Substitutions in an antibody Fv designed against TusB

The starting design is an antibody Fv modelled against the sulfurtransferase complex subunit TusB from Gammaproteobacteria. It sits mainly on its light chain, which lies across a strand and a helix of the target, while the heavy chain meets a neighbouring helical segment. Every structure and binding outcome here comes from computation, with no experimental measurement behind it.

Target: MTTLYLLNRRHTAGQLTDLLAAGDTVVLCGDAVQCWQQHWPRQVSVHVLSEDALARNLTAPATQAGIDYPELVQLCGSHARVIAW

Starting design: VH: DVQLQESGPSLVKPSQTLSLTCSVTGDSIEKYDWSWIRKFPGNRLEYMGYVDDDGDTFYNPSLKSRISITRDTSKNQYYLDLNSVTTEDTATYYCANLGMTYWGQGTLVTVSA VL: DIVLTQSPATLSVTPGNSVSLSCRASQSVIDYLHWYQQKSHESPRLLIKFAFIRRSGIPSRFSGSGSGTDFTLSINSVETEDFGMYFCQQSSDSPSTFGGGTKLEIK

The predicted pose of the binder on its target:
């Protein structure tokens, strides 16, 4: 667990994929929650802000990978660094 | 607060259909996806399936075509039907939301001749 | 199906001591591993989701760690209210599956 990436823009998701290492985490926020099902590396965990996913009628990712803001804080605390992408 | 309550028969004969109701209070069932889980004697838990807000379902392959999960948003209820039961279906049945943060109390269903 | 193996089956502990409960997956579940507590005559209670995220209202003496195939639930300074069954559950692959449980009992 080394870096947590906060991704809030859909168009930069593909560029991020080349930077990801095993143990990294991607948290999808805002419109980027729509990237949930794109191809992500196997050893990278991917989560969505549940509030943002639900606002966009993405119930499955909100349930299957969703976290709220307090939970995001806990997840950030378990990583060496956090990068807003 | 969201509360869930299972209801239905406590005894079902083999080959019959086990039918359970989960009554939800404190919030609308439209806000969540809804699951059934069962606990066998010996503390083994099995995830049975869910129904989502679009009415789409997922069922554990171990239950094959025996299982049906449906809902009625006007009654704020969802349902489990399990066909062709055997004594191996004896378990405590729980309703829960898909994220399993809200659970019912559980209801023991015994399948016996 | 992904098999989750919990060990030990039973763990006896004197209150005030710390314990660790193990859950091993038959293949990687990344961090999609969750921990539940079930006391006698109660429904399961979610403690930890996604390996380390403690649910609101769960005491801080509970913590989770691990990723991939090896996961640990830690309880620092066990209290008498903590005894009961503990289950791990994976949501990485369908169908979701549970471990066989660890019984935590007071010694």
């Amino acid at each position: 667990m080394t870096t947590l990436y906060l991704l809030n823009r859909r168009h930069t998701a593909g560029q991020l994929t080349d930077l990801l290492a095993a143990g990294d985490t991607v948290v999808l926020c805002g419109d980027a929650v729509q990237c949930w099902q794109q191809h992500w590396p196997r050893q990278v965990s991917v989560h969505v802000l549940s509030e943002d996913a639900l606002a966009r009628n993405l119930t499955a990712p909100a349930t299957q990978a969703g976290i709220d803001y307090p939970e995001l804080v806990q997840l950030c605390g378990s990583h060496a660094r956090v990068i807003a992408w | 607060d969201v509360q869930l309550q299972e209801s239905g028969p406590s005894l079902v004969k083999p080959s019959q259909t086990l039918s359970l109701t989960c009554s939800v209070t404190g919030d609308s069932i439209e806000k969540y996806d809804w699951s059934w889980i069962r606990k066998f004697p010996g503390n083994r838990l099995e995830y049975m399936g869910y129904v989502d807000d679009d009415g789409d379902t997922f069922y554990n392959p171990s239950l094959k075509s025996r299982i049906s999960i449906t809902r009625d948003t006007s009654k704020n209820q969802y349902y489990l039907d399990l066909n062709s039961v055997t004594t191996e279906d004896t378990a405590t049945y729980y309703c829960a939301n898909l994220g399993m943060t809200y659970w019912g109390q559980g209801t023991l269903v015994t399948v016996s001749a | 199906d992904i098999v989750l193996t919990q060990s030990p089956a039973t763990l006896s502990v004197t209150p005030g001591n710390s314990v660790s409960l193990s859950c091993r997956a038959s293949q990687s579940v990344i961090d999609y591993l969750h921990w539940y507590q079930q006391k006698s005559h109660e429904s399961p209670r979610l403690l930890i989701k996604f390996a380390f995220i403690r649910r609101s209202g769960i005491p801080s003496r509970f913590s989770g760690s691990g990723s991939g195939t090896d996961f640990t639930l830690s309880i620092n300074s066990v209290e008498t209210e903590d005894f009961g069954m503990y289950f791990c559950q994976q949501s990485s692959d369908s169908p979701s599956t549970f471990g066989g449980g660890t019984k935590l009992e007071i010694k």

Binder residues carry the prefix H: (heavy) or L: (light), and target residues carry none. Numbering is sequential along each chain. On the target strand, L:I30 rests against S45, L:D31 hydrogen-bonds to S45 and H47, and L:Y32 bonds to the V46 backbone while touching H47. L:F50 lies against H47, Q64, A65 and I67. Along the helix, L:K49 forms a salt bridge with E71, L:I53 also contacts E71, L:F52 meets L75, and the L:R54 backbone bonds to Q74. In the heavy chain, H:D53 hydrogen-bonds to T59 and H:L98 contacts T63. Each candidate is made from and compared with the reference, the best design so far.

(1) The candidate combining L:D31→Y and L:I53→H has much lower predicted affinity. It cannot be placed reliably on the target, so its contacts are unknown. The original residues bond to S45 and H47 and touch E71, respectively. Rings may fit poorly at either site, but the effects cannot be separated here. The reference is unchanged.

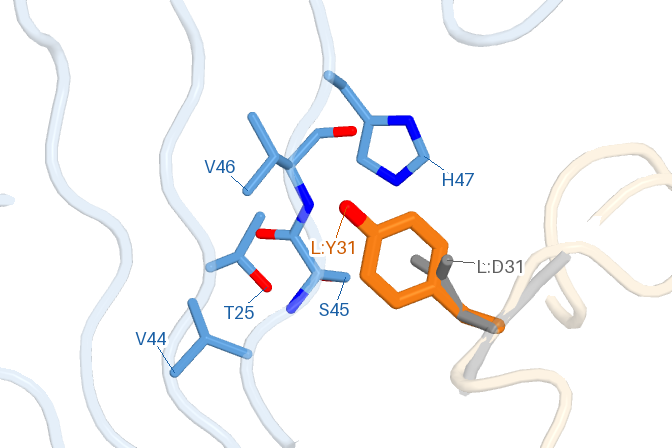
L:D31→Y is laid onto the earlier design's pose near S45, V46 and H47, with the old side chain gray, the new one orange and target residues blue. Throughout, dashed lines are the polar contacts of just the one model drawn; a bond that most other predictions lack is treated as absent in the text.

(2) Following L:S92→F, predicted binding is reduced. The serine in CDR-L3 makes no consistent contact, whereas phenylalanine reaches R42. Further packing appears at Q43, Q64 and L75, but H:D53 loses its hydrogen bond to T59. The added contact may come at the cost of a shifted fit, and serine is kept.

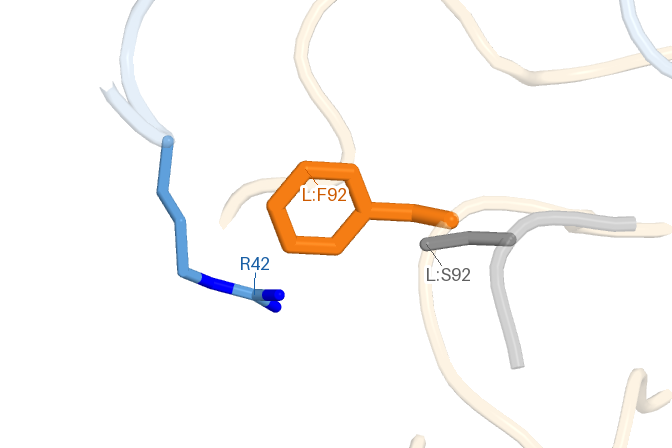
L:S92→F is shown with target R42.

(3) With L:R54→L, modelled binding stays about the same. Both residues hydrogen-bond to Q74 through their own backbone, which probably explains why exchanging a charged side chain for a nonpolar one matters little. The reference keeps arginine.

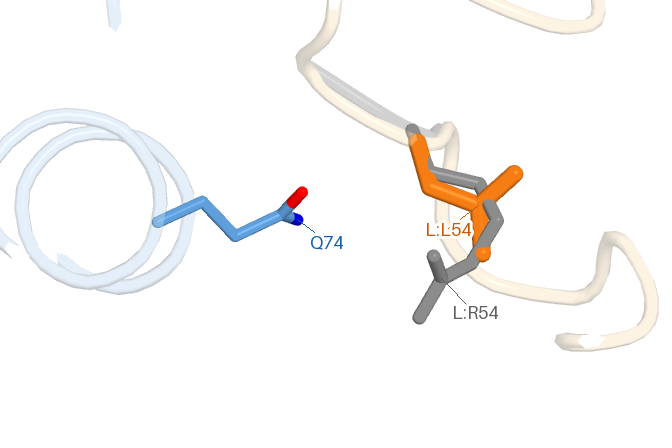
L:R54→L is shown with target Q74.

(4) L:F50→Y is predicted to be an affinity-reducing substitution. Phenylalanine fits against H47, Q64, A65 and I67, and the tyrosine candidate has no dependable placement. This partly nonpolar patch may accommodate the extra hydroxyl poorly. Phenylalanine stays.

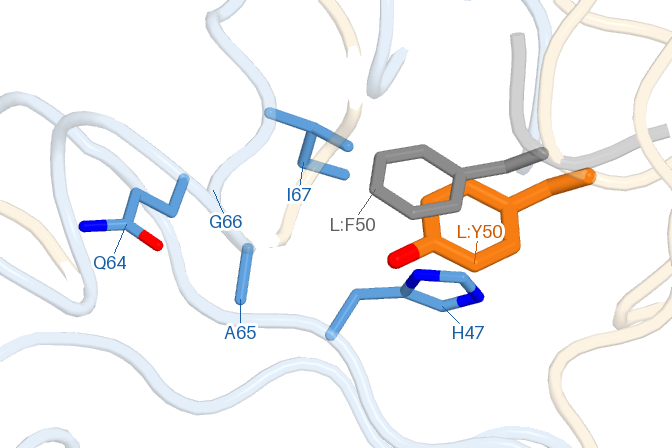
L:F50→Y is shown among target H47, Q64, A65 and I67.

(5) After L:D31→E, computed binding is greatly reduced. Aspartate hydrogen-bonds to S45 and H47, while glutamate leaves the arrangement of the complex uncertain. The charge is the same and the side chain is only one methylene longer, which suggests that the site requires aspartate's short reach. The substitution is dropped.

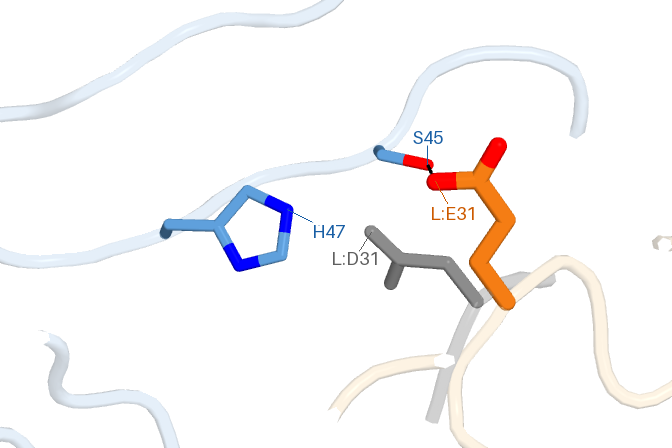
L:D31→E is shown beside target S45 and H47.

(6) With L:F52→E, predicted binding goes up. Glutamate preserves the contact that phenylalanine makes with L75 and adds a hydrogen bond to S78. Its methylenes can lie against the leucine while its carboxylate accepts a bond from the serine, a plausible match to this mixed surface. This candidate becomes the reference.

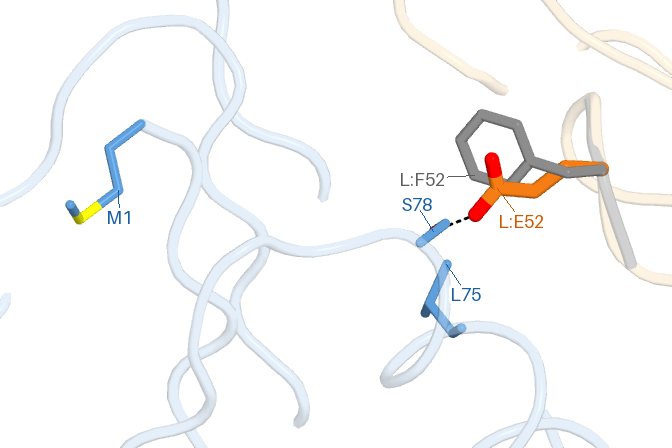
L:F52→E is shown with target M1, L75 and S78.

(7) L:Y32→E is a strongly affinity-reducing substitution in the model. Tyrosine hydrogen-bonds to the V46 backbone, and no reliable complex emerges with glutamate. A carboxylate cannot donate a hydrogen bond as the hydroxyl can, and a further negative charge beside L:D31 may add to the cost. Tyrosine is retained.

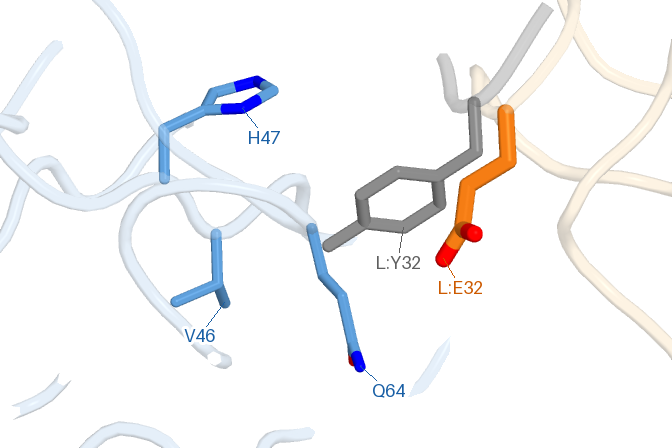
L:Y32→E is shown near target V46, H47 and Q64.

(8) Following L:I53→Y, expected binding is sharply reduced. In the reference, isoleucine lies against E71 and L75, but the candidate's position on the target is unresolved. A large ring may crowd the helix, which would also be consistent with the histidine in candidate 1. The reference stands.

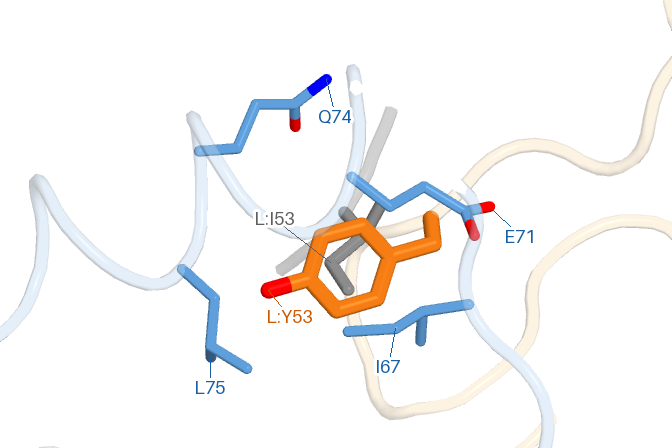
L:I53→Y is shown with target I67, E71, Q74 and L75.

(9) With H:G99→H, modelled binding goes down steeply. This CDR-H3 glycine only grazes T63, and the histidine candidate yields no trustworthy contacts. There may be no room for a side chain, or the loop may need a backbone shape that glycine permits. Glycine remains.

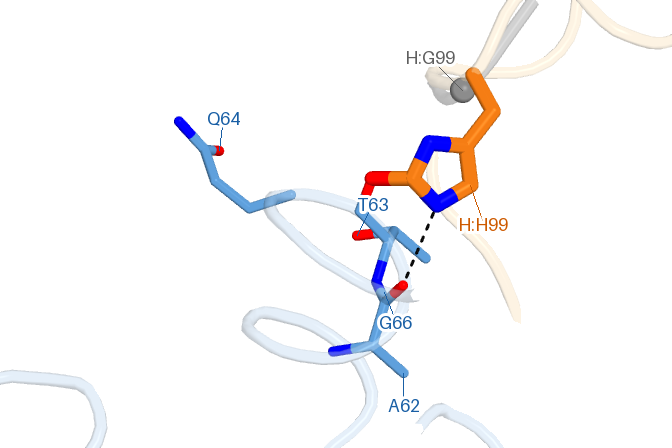
H:G99→H is shown near target A62, T63, Q64 and G66.

(10) H:D33→Y is computed to lower affinity. The aspartate in CDR-H1 lies at the fringe of T59, A60 and T63. Tyrosine packs against A60 and H:L98 gains contact with Q64, but H:D53 loses its packing against T59. The ring appears to add bulk without engaging the nearby threonine hydroxyls, and it is not adopted.

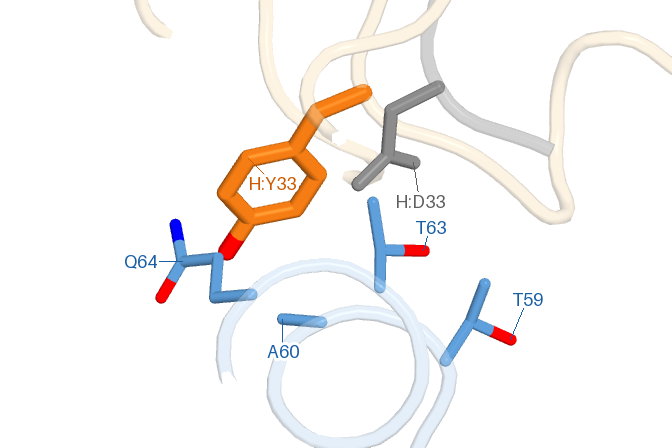
H:D33→Y is shown with target T59, A60, T63 and Q64.

(11) After H:D33→Q, predicted binding is greatly enhanced. Where aspartate scarcely reaches the target, glutamine hydrogen-bonds to T59 and T63 and rests on A60. H:D53 lets go of T59, which instead bonds to the H:K31 backbone and contacts H:Y32, while H:L98 reaches Q64. A longer, neutral amide that both donates and accepts hydrogen bonds probably suits these threonines. This candidate becomes the reference, carrying L:E52 with it.

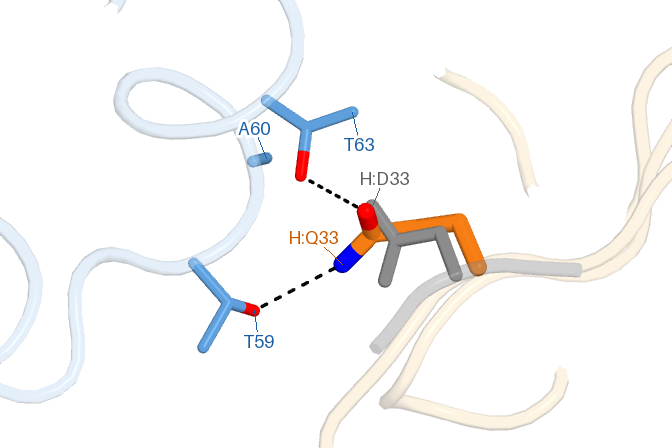
H:D33→Q is shown with target T59, A60 and T63.

(12) With L:E52→N, computed binding goes down. Asparagine keeps the hydrogen bond to S78, and packing is gained between L:Y32 and H47 and between L:I53 and L75. The contacts therefore do not explain the decline. Glutamate stays in the reference.

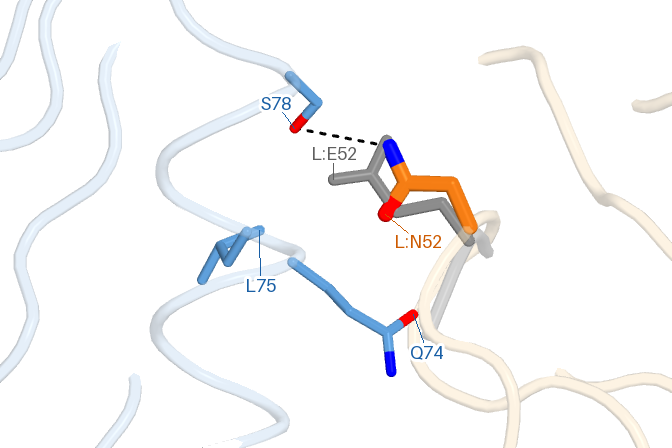
L:E52→N is shown beside target Q74, L75 and S78.

(13) L:Y32→G is predicted to reduce affinity. Glycine gives up the bond to the V46 backbone and makes no lasting contact of its own. L:I30 also leaves S45, although L:I53 gains L75. The loss is smaller than with glutamate, suggesting that removing tyrosine has one cost and introducing an acid has another. Tyrosine is again kept.

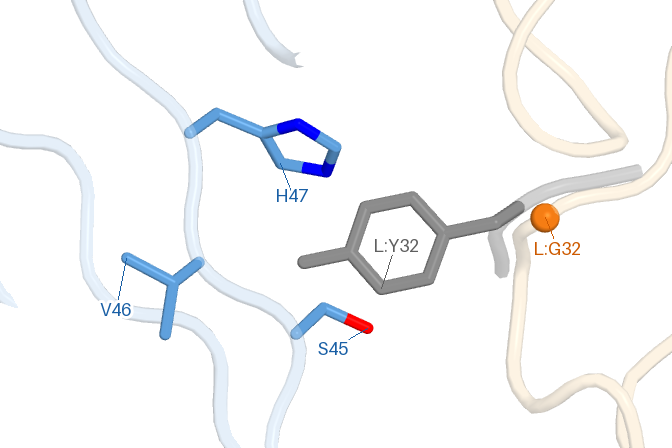
L:Y32→G is shown near target S45, V46 and H47.

(14) Following L:I30→T together with L:E52→V, modelled binding is enhanced. Threonine contacts Q43, V44 and S45, where isoleucine meets only S45. Valine trades the hydrogen bond to S78 for packing against L75 and S78. L:D31 gains a backbone hydrogen bond to S45 and packs against H47. Meanwhile T59 bonds to H:D53 again, losing its bonds to H:K31 and H:Q33 and its contact with H:Y32. This comparison alone cannot credit either substitution, and both enter the reference.

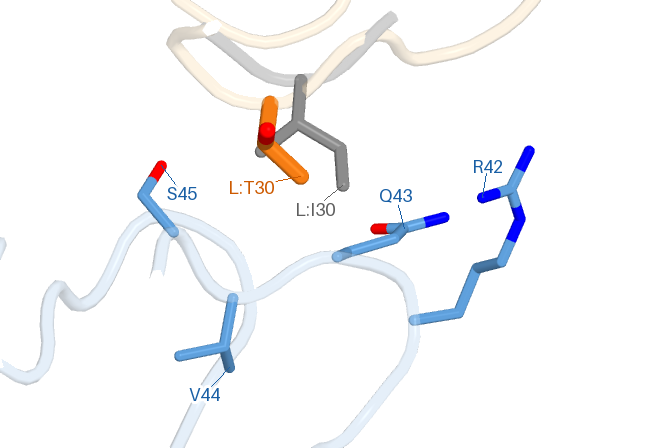
L:I30→T is shown with target R42, Q43, V44 and S45.

(15) With the reversal L:T30→I, predicted binding falls a long way. Isoleucine still touches Q43, V44 and S45, and L:I53 gains L75. However, L:D31 loses its backbone bond to S45 and its packing against H47, and L:Y32 leaves A65. The smaller, polar threonine probably lets CDR-L1 settle closer to the strand. Because L:V52 is present in both designs, the result points to threonine as the source of the gain in candidate 14. Threonine is retained.

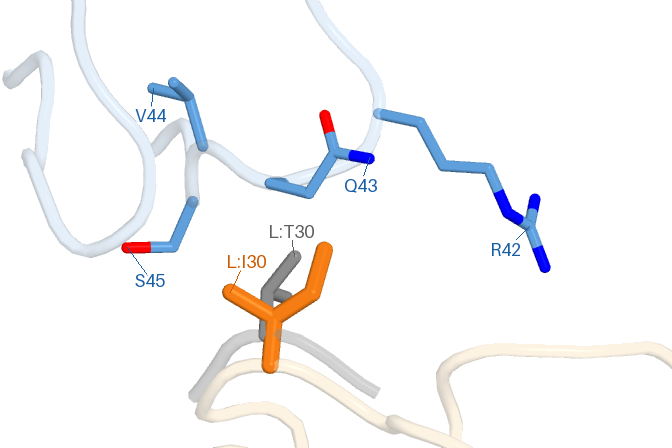
L:T30→I is shown with target R42, Q43, V44 and S45.

(16) L:F50→Y, now made in the current reference, again lowers predicted affinity. This time the complex is well defined: tyrosine keeps the contacts with H47, A65 and I67 and adds a hydrogen bond to the Q64 backbone. These contacts do not account for the loss, though the new bond may fail to repay the cost of removing water from the hydroxyl. Phenylalanine stays.

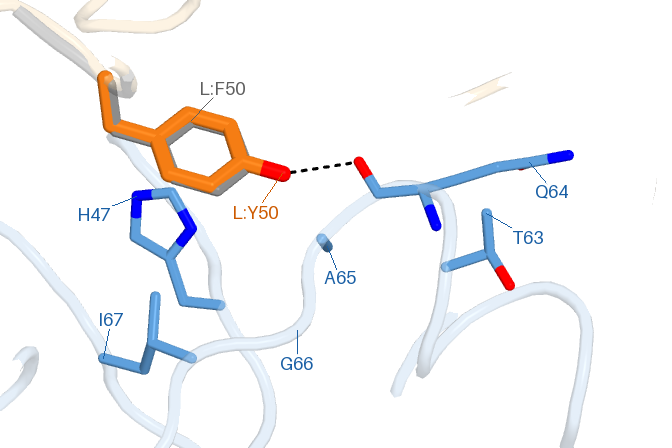
L:F50→Y is shown among target H47, Q64, A65 and I67.

The best design overall is candidate 14, which differs from the start by H:D33→Q, L:I30→T and L:F52→V. Its predicted binding is far better than that of the starting design, and its interface is modelled with confidence.

Final design: VH: DVQLQESGPSLVKPSQTLSLTCSVTGDSIEKYQWSWIRKFPGNRLEYMGYVDDDGDTFYNPSLKSRISITRDTSKNQYYLDLNSVTTEDTATYYCANLGMTYWGQGTLVTVSA VL: DIVLTQSPATLSVTPGNSVSLSCRASQSVTDYLHWYQQKSHESPRLLIKFAVIRRSGIPSRFSGSGSGTDFTLSINSVETEDFGMYFCQQSSDSPSTFGGGTKLEIK

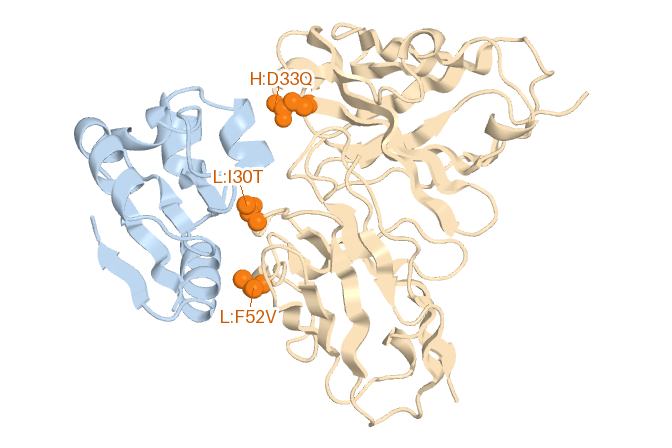
The final complex is shown with the target pale blue, the binder pale orange and the side chains that differ from the start as orange spheres.

Against TusB, the predictions favor a close fit between CDR-L1 and the target segment from Q43 to H47. This means a small polar side chain at L:T30, a short acid at L:D31 for S45 and H47, and a hydroxyl-bearing ring at L:Y32 for the V46 backbone. Near T59 and T63, they favor the neutral amide of H:Q33, supported by H:D53 and H:L98, with H:G99 left as glycine. The patch at H47, A65 and I67 prefers the plain ring of L:F50.

Along the helix, the favored design pairs L:K49 with E71 and keeps the aliphatic L:I53, while L:R54 contributes through its backbone and tolerates leucine. Facing L75 and S78, L:E52 is predicted to do better than phenylalanine or asparagine, and L:V52 is accommodated without evidence of a benefit of its own. The predictions argue against lengthening L:D31, replacing L:Y32 with an acid or glycine, adding a hydroxyl to L:F50, or placing aromatic rings at L:I53, L:S92, H:Q33 or H:G99.